A helical surface that mixes charged side chains with nonpolar ones poses a chemical problem: a binder must cover the hydrocarbon without cutting the neighbouring charges off from water or a partner. The site on this target, a prebacteriocin from Lactobacillales, was such a surface, and the binder was an antibody Fv.

Target: MKTRDEKVKAMMDQISTAYSDPDVKKSADAKKILLDSAKELEKSEDVDLVSTRLCKKIATYCFSHPKEPLRALVVLHDQVKHYAVKYDTTALTAMLAGTVWF

Starting design: VH: EVQLVQSGAEVKKPGSSVKVSCKASGYTSALSLISWVRQAPGQGLEWMGEILIRNGVAYYAQKFQGRVTITADESTSTAYMELSSLRSEDTAVYYCARLDIDDEFLAYWGQGTLVTVSS VL: NFMLTQPHSVSESPGKTVTISCTRSSGSIGSSPVQWYQQRPGSAPTTVIYRDSKRPSGVPDRFSGSIDSSSNSASLTISGLKTEDEADYYCQSDDISVNELVFGGGTKLTVL

Predicted starting complex, target first:
Amino acid sequence: MKTRDEKVKAMMDQISTAYSDPDVKKSADAKKILLDSAKELEKSEDVDLVSTRLCKKIATYCFSHPKEPLRALVVLHDQVKHYAVKYDTTALTAMLAGTVWF
Amino acid sequence: EVQLVQSGAEVKKPGSSVKVSCKASGYTSALSLISWVRQAPGQGLEWMGEILIRNGVAYYAQKFQGRVTITADESTSTAYMELSSLRSEDTAVYYCARLDIDDEFLAYWGQGTLVTVSS
Amino acid sequence: NFMLTQPHSVSESPGKTVTISCTRSSGSIGSSPVQWYQQRPGSAPTTVIYRDSKRPSGVPDRFSGSIDSSSNSASLTISGLKTEDEADYYCQSDDISVNELVFGGGTKLTVL
Repeated sequence: MKTRDEKVKAMMDQISTAYSDPDVKKSADAKKILLDSAKELEKSEDVDLVSTRLCKKIATYCFSHPKEPLRALVVLHDQVKHYAVKYDTTALTAMLAGTVWF
Repeated sequence: EVQLVQSGAEVKKPGSSVKVSCKASGYTSALSLISWVRQAPGQGLEWMGEILIRNGVAYYAQKFQGRVTITADESTSTAYMELSSLRSEDTAVYYCARLDIDDEFLAYWGQGTLVTVSS
Repeated sequence: NFMLTQPHSVSESPGKTVTISCTRSSGSIGSSPVQWYQQRPGSAPTTVIYRDSKRPSGVPDRFSGSIDSSSNSASLTISGLKTEDEADYYCQSDDISVNELVFGGGTKLTVL
């Protein structure tokens, strides 16, 4: 299917899109999450591990901001969760099901 | 180590345009966000805008909106700043810089490019 | 939109201590990290303080940064002044509301 290099490129593009989102740029915590994940991905090229860590960081962010969970981060989580073989999305999915989206 | 190398000095006439380049060399992080900052003679630093090289998305200071265009070429890790409708008060040293705040990434400045606008 | 106001110039003798202030005009100084840059004549700026109080590797510990919420300001303090410290100093922070970087007007430090 996709090679490791193709998965790395796709995930980096997805992180870059979220990083340039206007609402993300207003959150120092969100910017740091994305910058750290991009550095880890570039250094290790371990898509499974980095996507697992990124998904957990996004989930933590959303639970810390239950009324304003940044749509760009939620979109990124949904895009990269398929790389995260060891990540359980159940808790975040339940939380977001009760949230009003814009 | 990251280095930002800029194109050479330019002398321009009023009403023309200038395009300054900034090549990032050495190790650059995947999210290379490059700012452009200018400094008129004897004056302070003035932020013009920034670009994310990876995807070419640029942001501009309100003061320069409409006159400045910032672009990037990811394949060469190069950012460009073009300033149009030049006036004598645009005479300045133009810097590119990585100004992101991070414990692992310190600010890095290019050497500066002098643009002189004279009639 | 906010401004960062610095004194135009300060001077002090070698071996003494100087403090350069950076006052934010509206909104809290604590809402975005403050950087300090040193610019020697004819050179590009270099970072001496980032994230309010942290020093990059190679910057002497006689450079320190602090935040004072009550005066809504940041300060750069240079102890044990040396003639090589003679430079322009700029504070910088982010205006997140308009996604712009804001520089202070700059302070010329003269070491007499």

All structures and binding changes were computed, not measured, and reflected how a structure prediction model rated each variant's interface. Numbering ran sequentially along each chain. Binder residues are labelled heavy or light, and the others belong to the target. Each design was compared with the baseline, the best sequence up to that point.

The first design, light Ile96Asn, replaced a CDR-L3 side chain that rested against Lys26. Predicted affinity held steady, and the baseline stayed. The asparagine still met Lys26, which suggested that this contact did not require a hydrophobic residue. Elsewhere, heavy Arg54 lost its hydrogen bond to the Lys9 backbone.

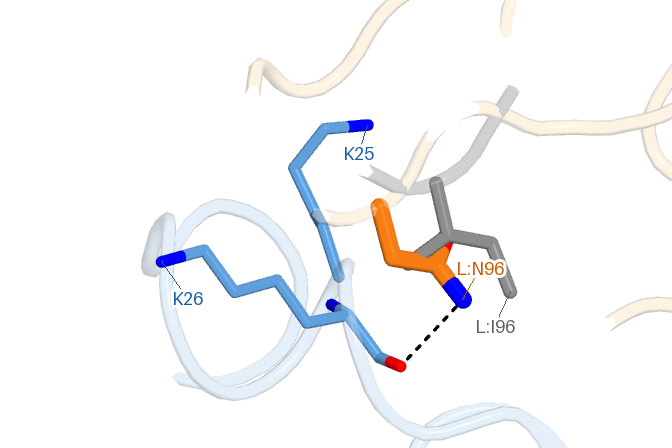
Light Ile96Asn, with the old side chain in gray, the new one in orange, and target Lys25 and Lys26 in blue. Each close-up shows one of several predicted models, with close polar atoms joined by dashes; the text counts only contacts that most of the models share.

Heavy Leu31Phe enlarged a CDR-H1 residue nestled among Ser16, Tyr19, Leu35 and Ala38. The substitution was expected to hurt binding and was dropped. The variant could not be placed reliably, but the rigid ring may have been too bulky for the space.

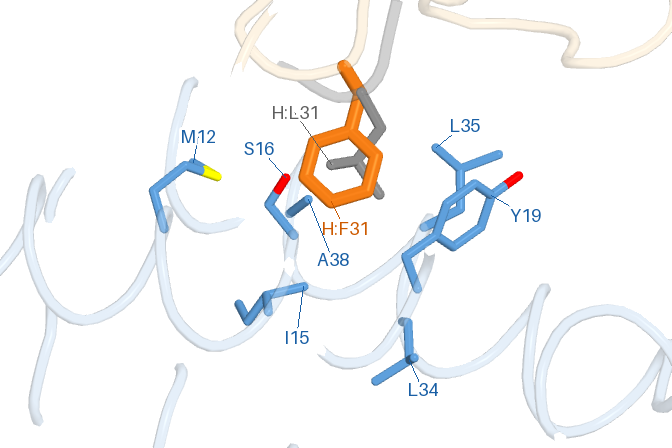
Heavy Leu31Phe among target Ser16, Tyr19, Leu35 and Ala38.

In CDR-H2, heavy Tyr59Phe removed the hydroxyl from a residue that hydrogen-bonded to the Ser20 backbone and lay against Lys25. Modelled binding was about the same, so tyrosine stayed. Phenylalanine touched both residues without the bond, which perhaps had offered little advantage over bonding to water.

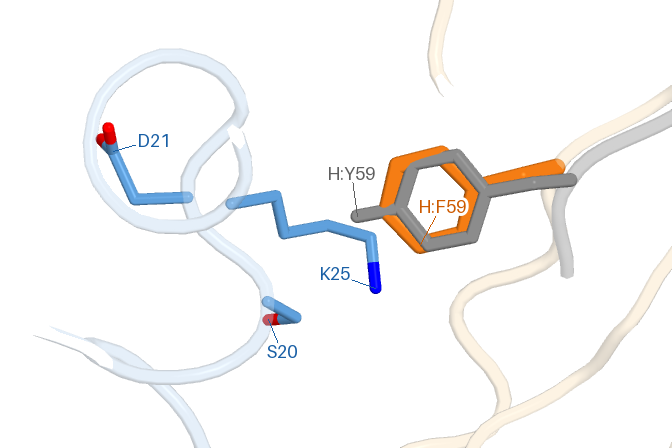
Heavy Tyr59Phe beside target Ser20, Asp21 and Lys25.

Heavy Glu104Tyr altered a CDR-H3 residue with no persistent target contact. Predicted affinity fell sharply, and glutamate was retained. No dependable pose emerged, so contacts could not explain the loss. The negative charge may have complemented nearby target lysines, or the ring may have disturbed the loop.

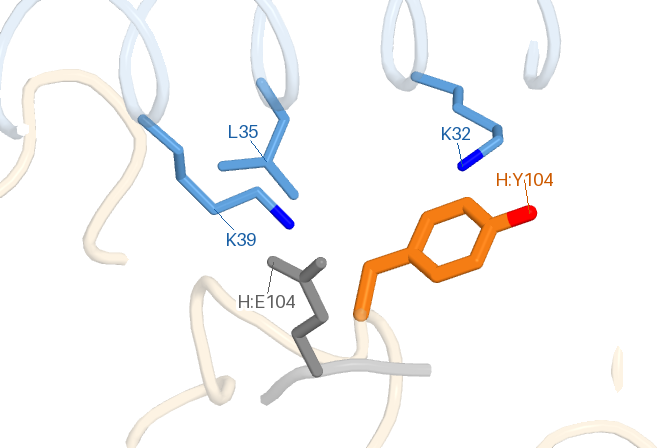
Heavy Glu104Tyr, overlaid on the baseline pose, near target Lys32, Leu35 and Lys39.

Light Ile96Ser put a small polar residue in place of the isoleucine touching Lys26. It made little difference to predicted affinity and was not adopted. Serine also reached Lys26, again implying that isoleucine's hydrocarbon was dispensable.

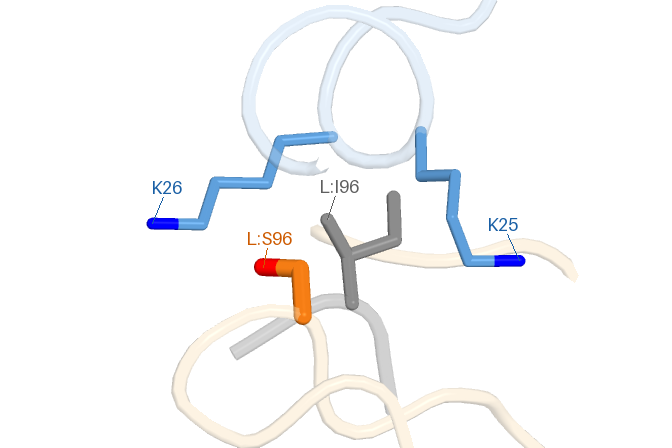
Light Ile96Ser beside target Lys25 and Lys26.

Light Asn99Leu exchanged a CDR-L3 amide, in contact with Lys25 alone, for a hydrocarbon of similar size. Predicted affinity rose greatly, and this design became the baseline. Leucine spread across Pro22, Lys25 and Lys26, although heavy Tyr27 lost its hydrogen bond to Glu42. Lysine carries its charge at the tip of a hydrocarbon chain, so these chains and the proline ring probably formed a nonpolar patch suited to leucine.

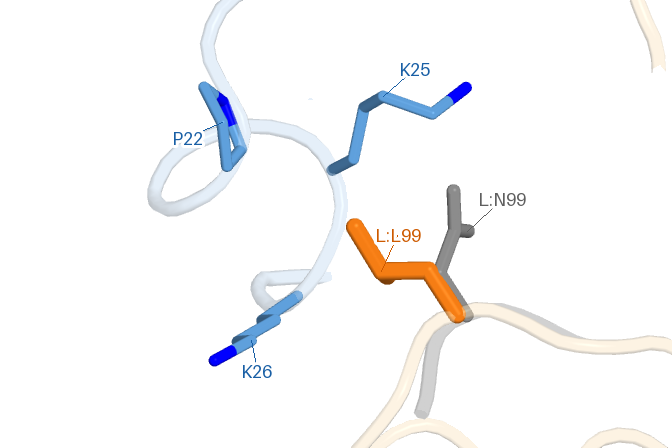
Light Asn99Leu with target Pro22, Lys25 and Lys26.

Heavy Ile101Leu moved the branch point of a CDR-H3 side chain that leaned on Leu35. This was expected to help binding, and it joined the baseline. Leucine kept that contact and reached Tyr19. Meanwhile, heavy Leu52 parted from Tyr19 and heavy Tyr59 met Pro22. Since the isomers are similarly hydrophobic, shape was the likely reason for the gain.

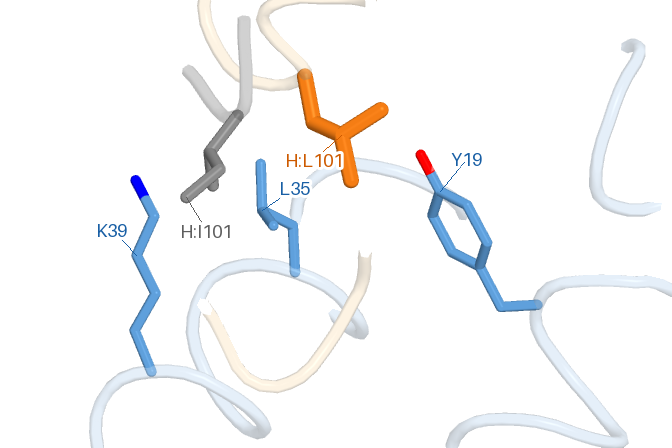
Heavy Ile101Leu near target Tyr19, Leu35 and Lys39.

Heavy Arg54Phe replaced a CDR-H2 arginine that formed a salt bridge with Asp13, lay along Memorably placed Met12 and sat near the positive Lys9.

Predicted affinity fell steeply, so arginine remained. The variant's placement was uncertain, but phenylalanine cannot form a salt bridge, and that loss plausibly outweighed any relief from repulsion by Lys9.

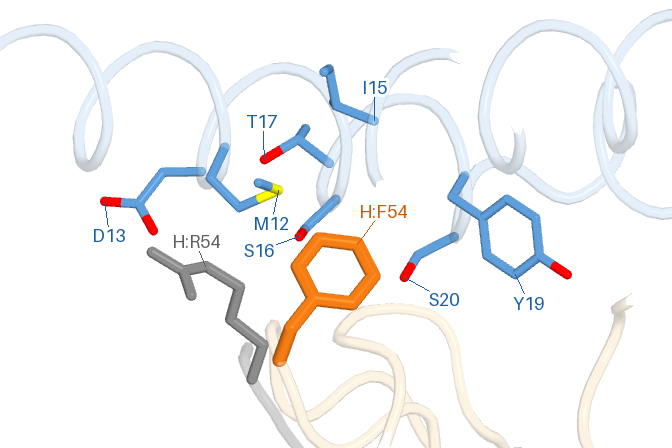
Heavy Arg54Phe, overlaid on the baseline pose, near target Met12, Asp13 and Ser16.

Next door, heavy Asn55Thr shortened a residue that hydrogen-bonded to Ser20 and the Ser16 backbone. It was expected to hurt binding badly and was set aside. Threonine kept the Ser20 bond but merely touched Ser16, probably lacking the amide's reach. Other contacts shifted too: heavy Tyr59 left Pro22, heavy Leu101 left Leu35, heavy Asp102 moved from Asp36 toward Leu35, and heavy Glu104 paired with Lys43. The cost may therefore have extended beyond the missing bond.

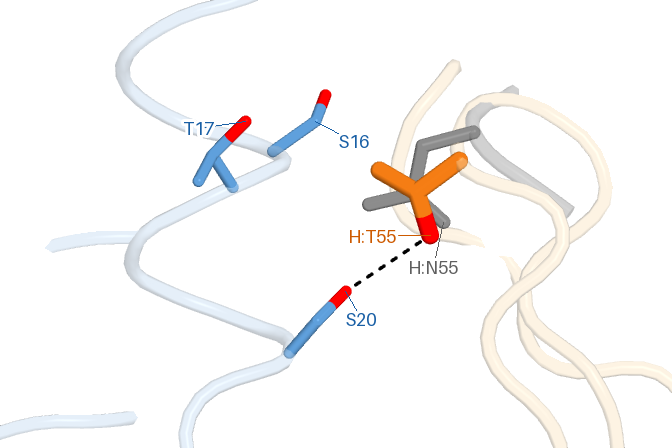
Heavy Asn55Thr beside target Ser16, Thr17 and Ser20.

Light Leu99Asn restored the original amide where leucine covered Pro22, Lys25 and Lys26. A large fall in predicted affinity followed, and leucine was kept. Asparagine again touched only Lys25, supporting the inference that broad nonpolar coverage mattered here.

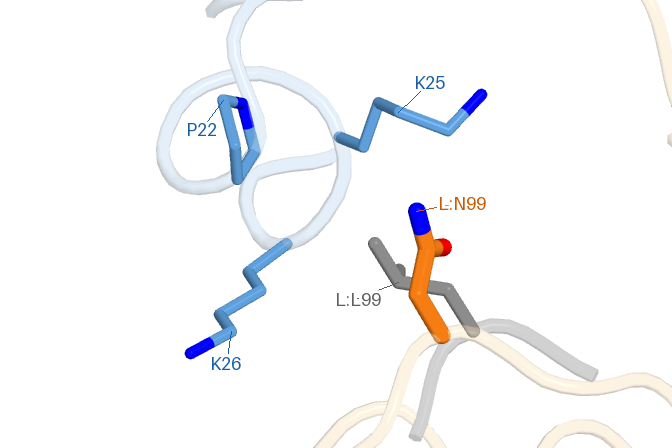
Light Leu99Asn with target Pro22, Lys25 and Lys26.

Heavy Leu31Gln introduced an amide where leucine contacted Ser16, Tyr19, Leu35 and Ala38. Predicted affinity fell far below that of the baseline, which stood. The model gave no trustworthy arrangement, though burying a polar group in mostly nonpolar surroundings would likely be costly. Together with the phenylalanine result, this suggested that both shape and hydrophobicity counted.

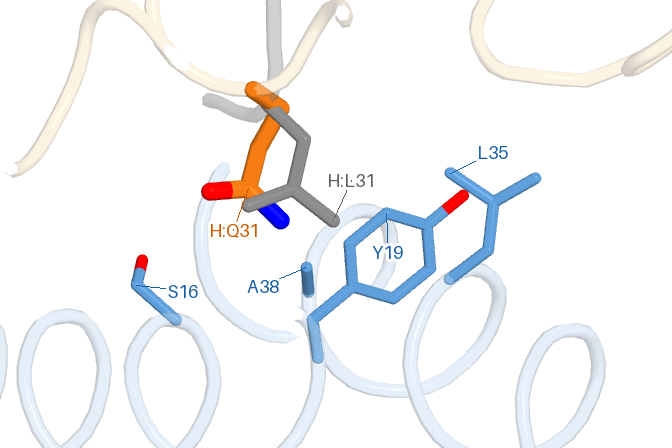
Heavy Leu31Gln, overlaid on the baseline pose, among target Ser16, Tyr19, Leu35 and Ala38.

Light Ile96Trp swapped the isoleucine against Lys26 for a large aromatic residue. The substitution was expected to hurt binding severely and was discarded. Tryptophan still touched Lys26, and heavy Leu52 regained Tyr19, so the contacts offered no explanation. Given that asparagine and serine were tolerated, excess bulk was a plausible cause.

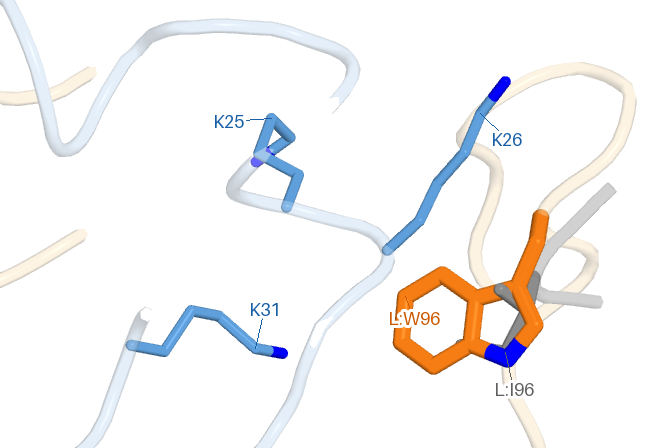
Light Ile96Trp near target Lys25, Lys26 and Lys31.

Heavy Asp102Glu lengthened a CDR-H3 acid that formed a salt bridge with Lys39 while lying close to the negative Asp36. Predicted affinity was essentially unchanged, and aspartate stayed. Glutamate kept both relationships, apparently preserving the balance of attraction and repulsion.

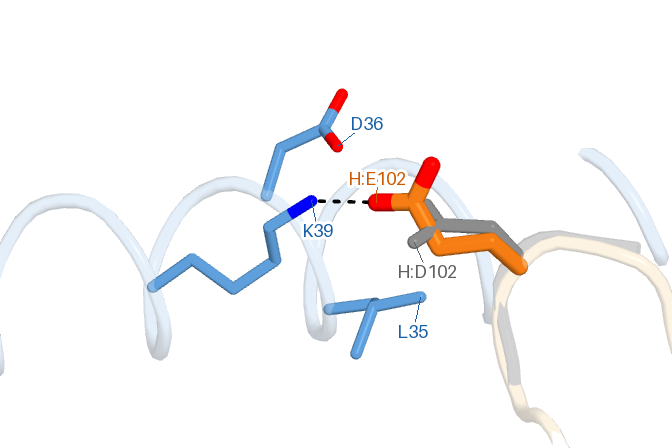
Heavy Asp102Glu beside target Leu35, Asp36 and Lys39.

Heavy Ser32Gln extended a CDR-H1 residue that made no consistent contact with the target. Predicted affinity rose, making this design the baseline. Glutamine found no lasting partner on the target either, leaving the gain unexplained. An indirect effect on the loop carrying heavy Leu31 was one possibility.

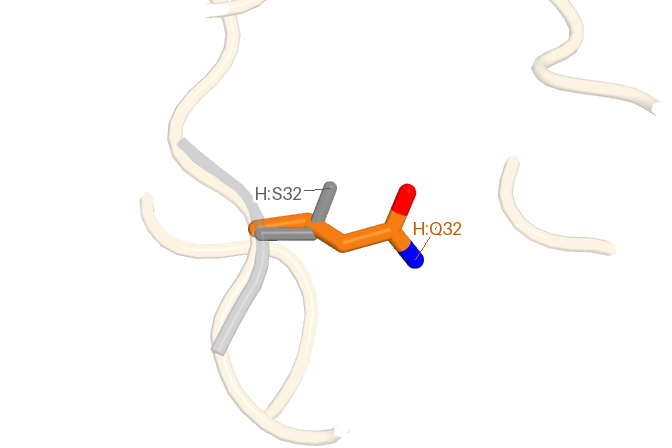
Heavy Ser32Gln, with no target residue close enough to be drawn.

On this baseline, heavy Asp102Glu again replaced the aspartate that paired with Lys39 near Asp36. Modelled binding hardly moved, and the substitution was not carried forward. Glutamate now bridged to Lys32 as well as Lys39, while remaining near Asp36. The added attraction may have been offset by the cost of desolvating and ordering flexible side chains.

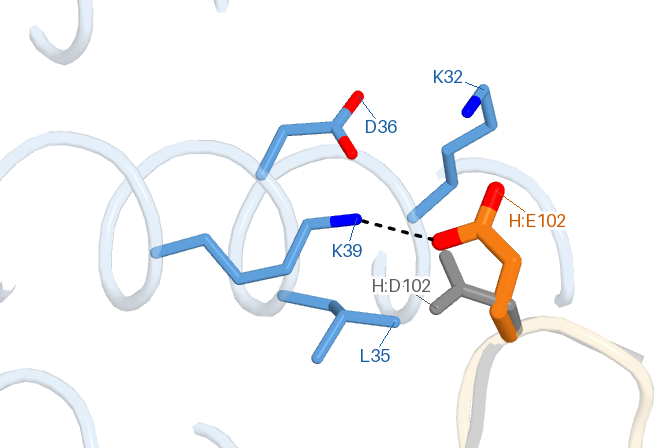
Heavy Asp102Glu near target Lys32, Leu35, Asp36 and Lys39.

The best design overall was light Asn99Leu + heavy Ile101Leu + heavy Ser32Gln. Its predicted affinity was far above that of the start, and its interface was modelled with confidence.

Final design: VH: EVQLVQSGAEVKKPGSSVKVSCKASGYTSALQLISWVRQAPGQGLEWMGEILIRNGVAYYAQKFQGRVTITADESTSTAYMELSSLRSEDTAVYYCARLDLDDEFLAYWGQGTLVTVSS VL: NFMLTQPHSVSESPGKTVTISCTRSSGSIGSSPVQWYQQRPGSAPTTVIYRDSKRPSGVPDRFSGSIDSSSNSASLTISGLKTEDEADYYCQSDDISVLELVFGGGTKLTVL

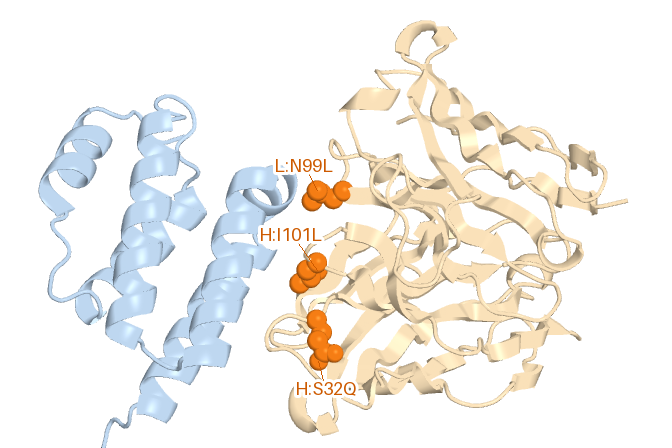
The final complex, with the target in pale blue, the binder in pale orange, and side chains that differ from the start as orange spheres.

Against this target, the predictions favored leucine on the nonpolar patches: heavy 31 and heavy 101 against Tyr19 and Leu35, and light 99 across Pro22, Lys25 and Lys26. They also favored specific polar partners, namely heavy Arg54 for Asp13 and heavy Asn55 for Ser16 and Ser20. Acids faced the lysines in the final model, with heavy Glu104 at Lys31, heavy Asp102 at Lys39 and the untested heavy Glu50 at Lys25. Glutamine was preferred to serine at heavy 32, for reasons unknown.

Either acid served at heavy 102, tyrosine or phenylalanine at heavy 59, and a small or medium residue at light 96. The predictions argued against aromatic bulk at heavy 31 or light 96, amides at heavy 31 or light 99, threonine at heavy 55, and trading the charges at heavy 54 or heavy 104 for rings.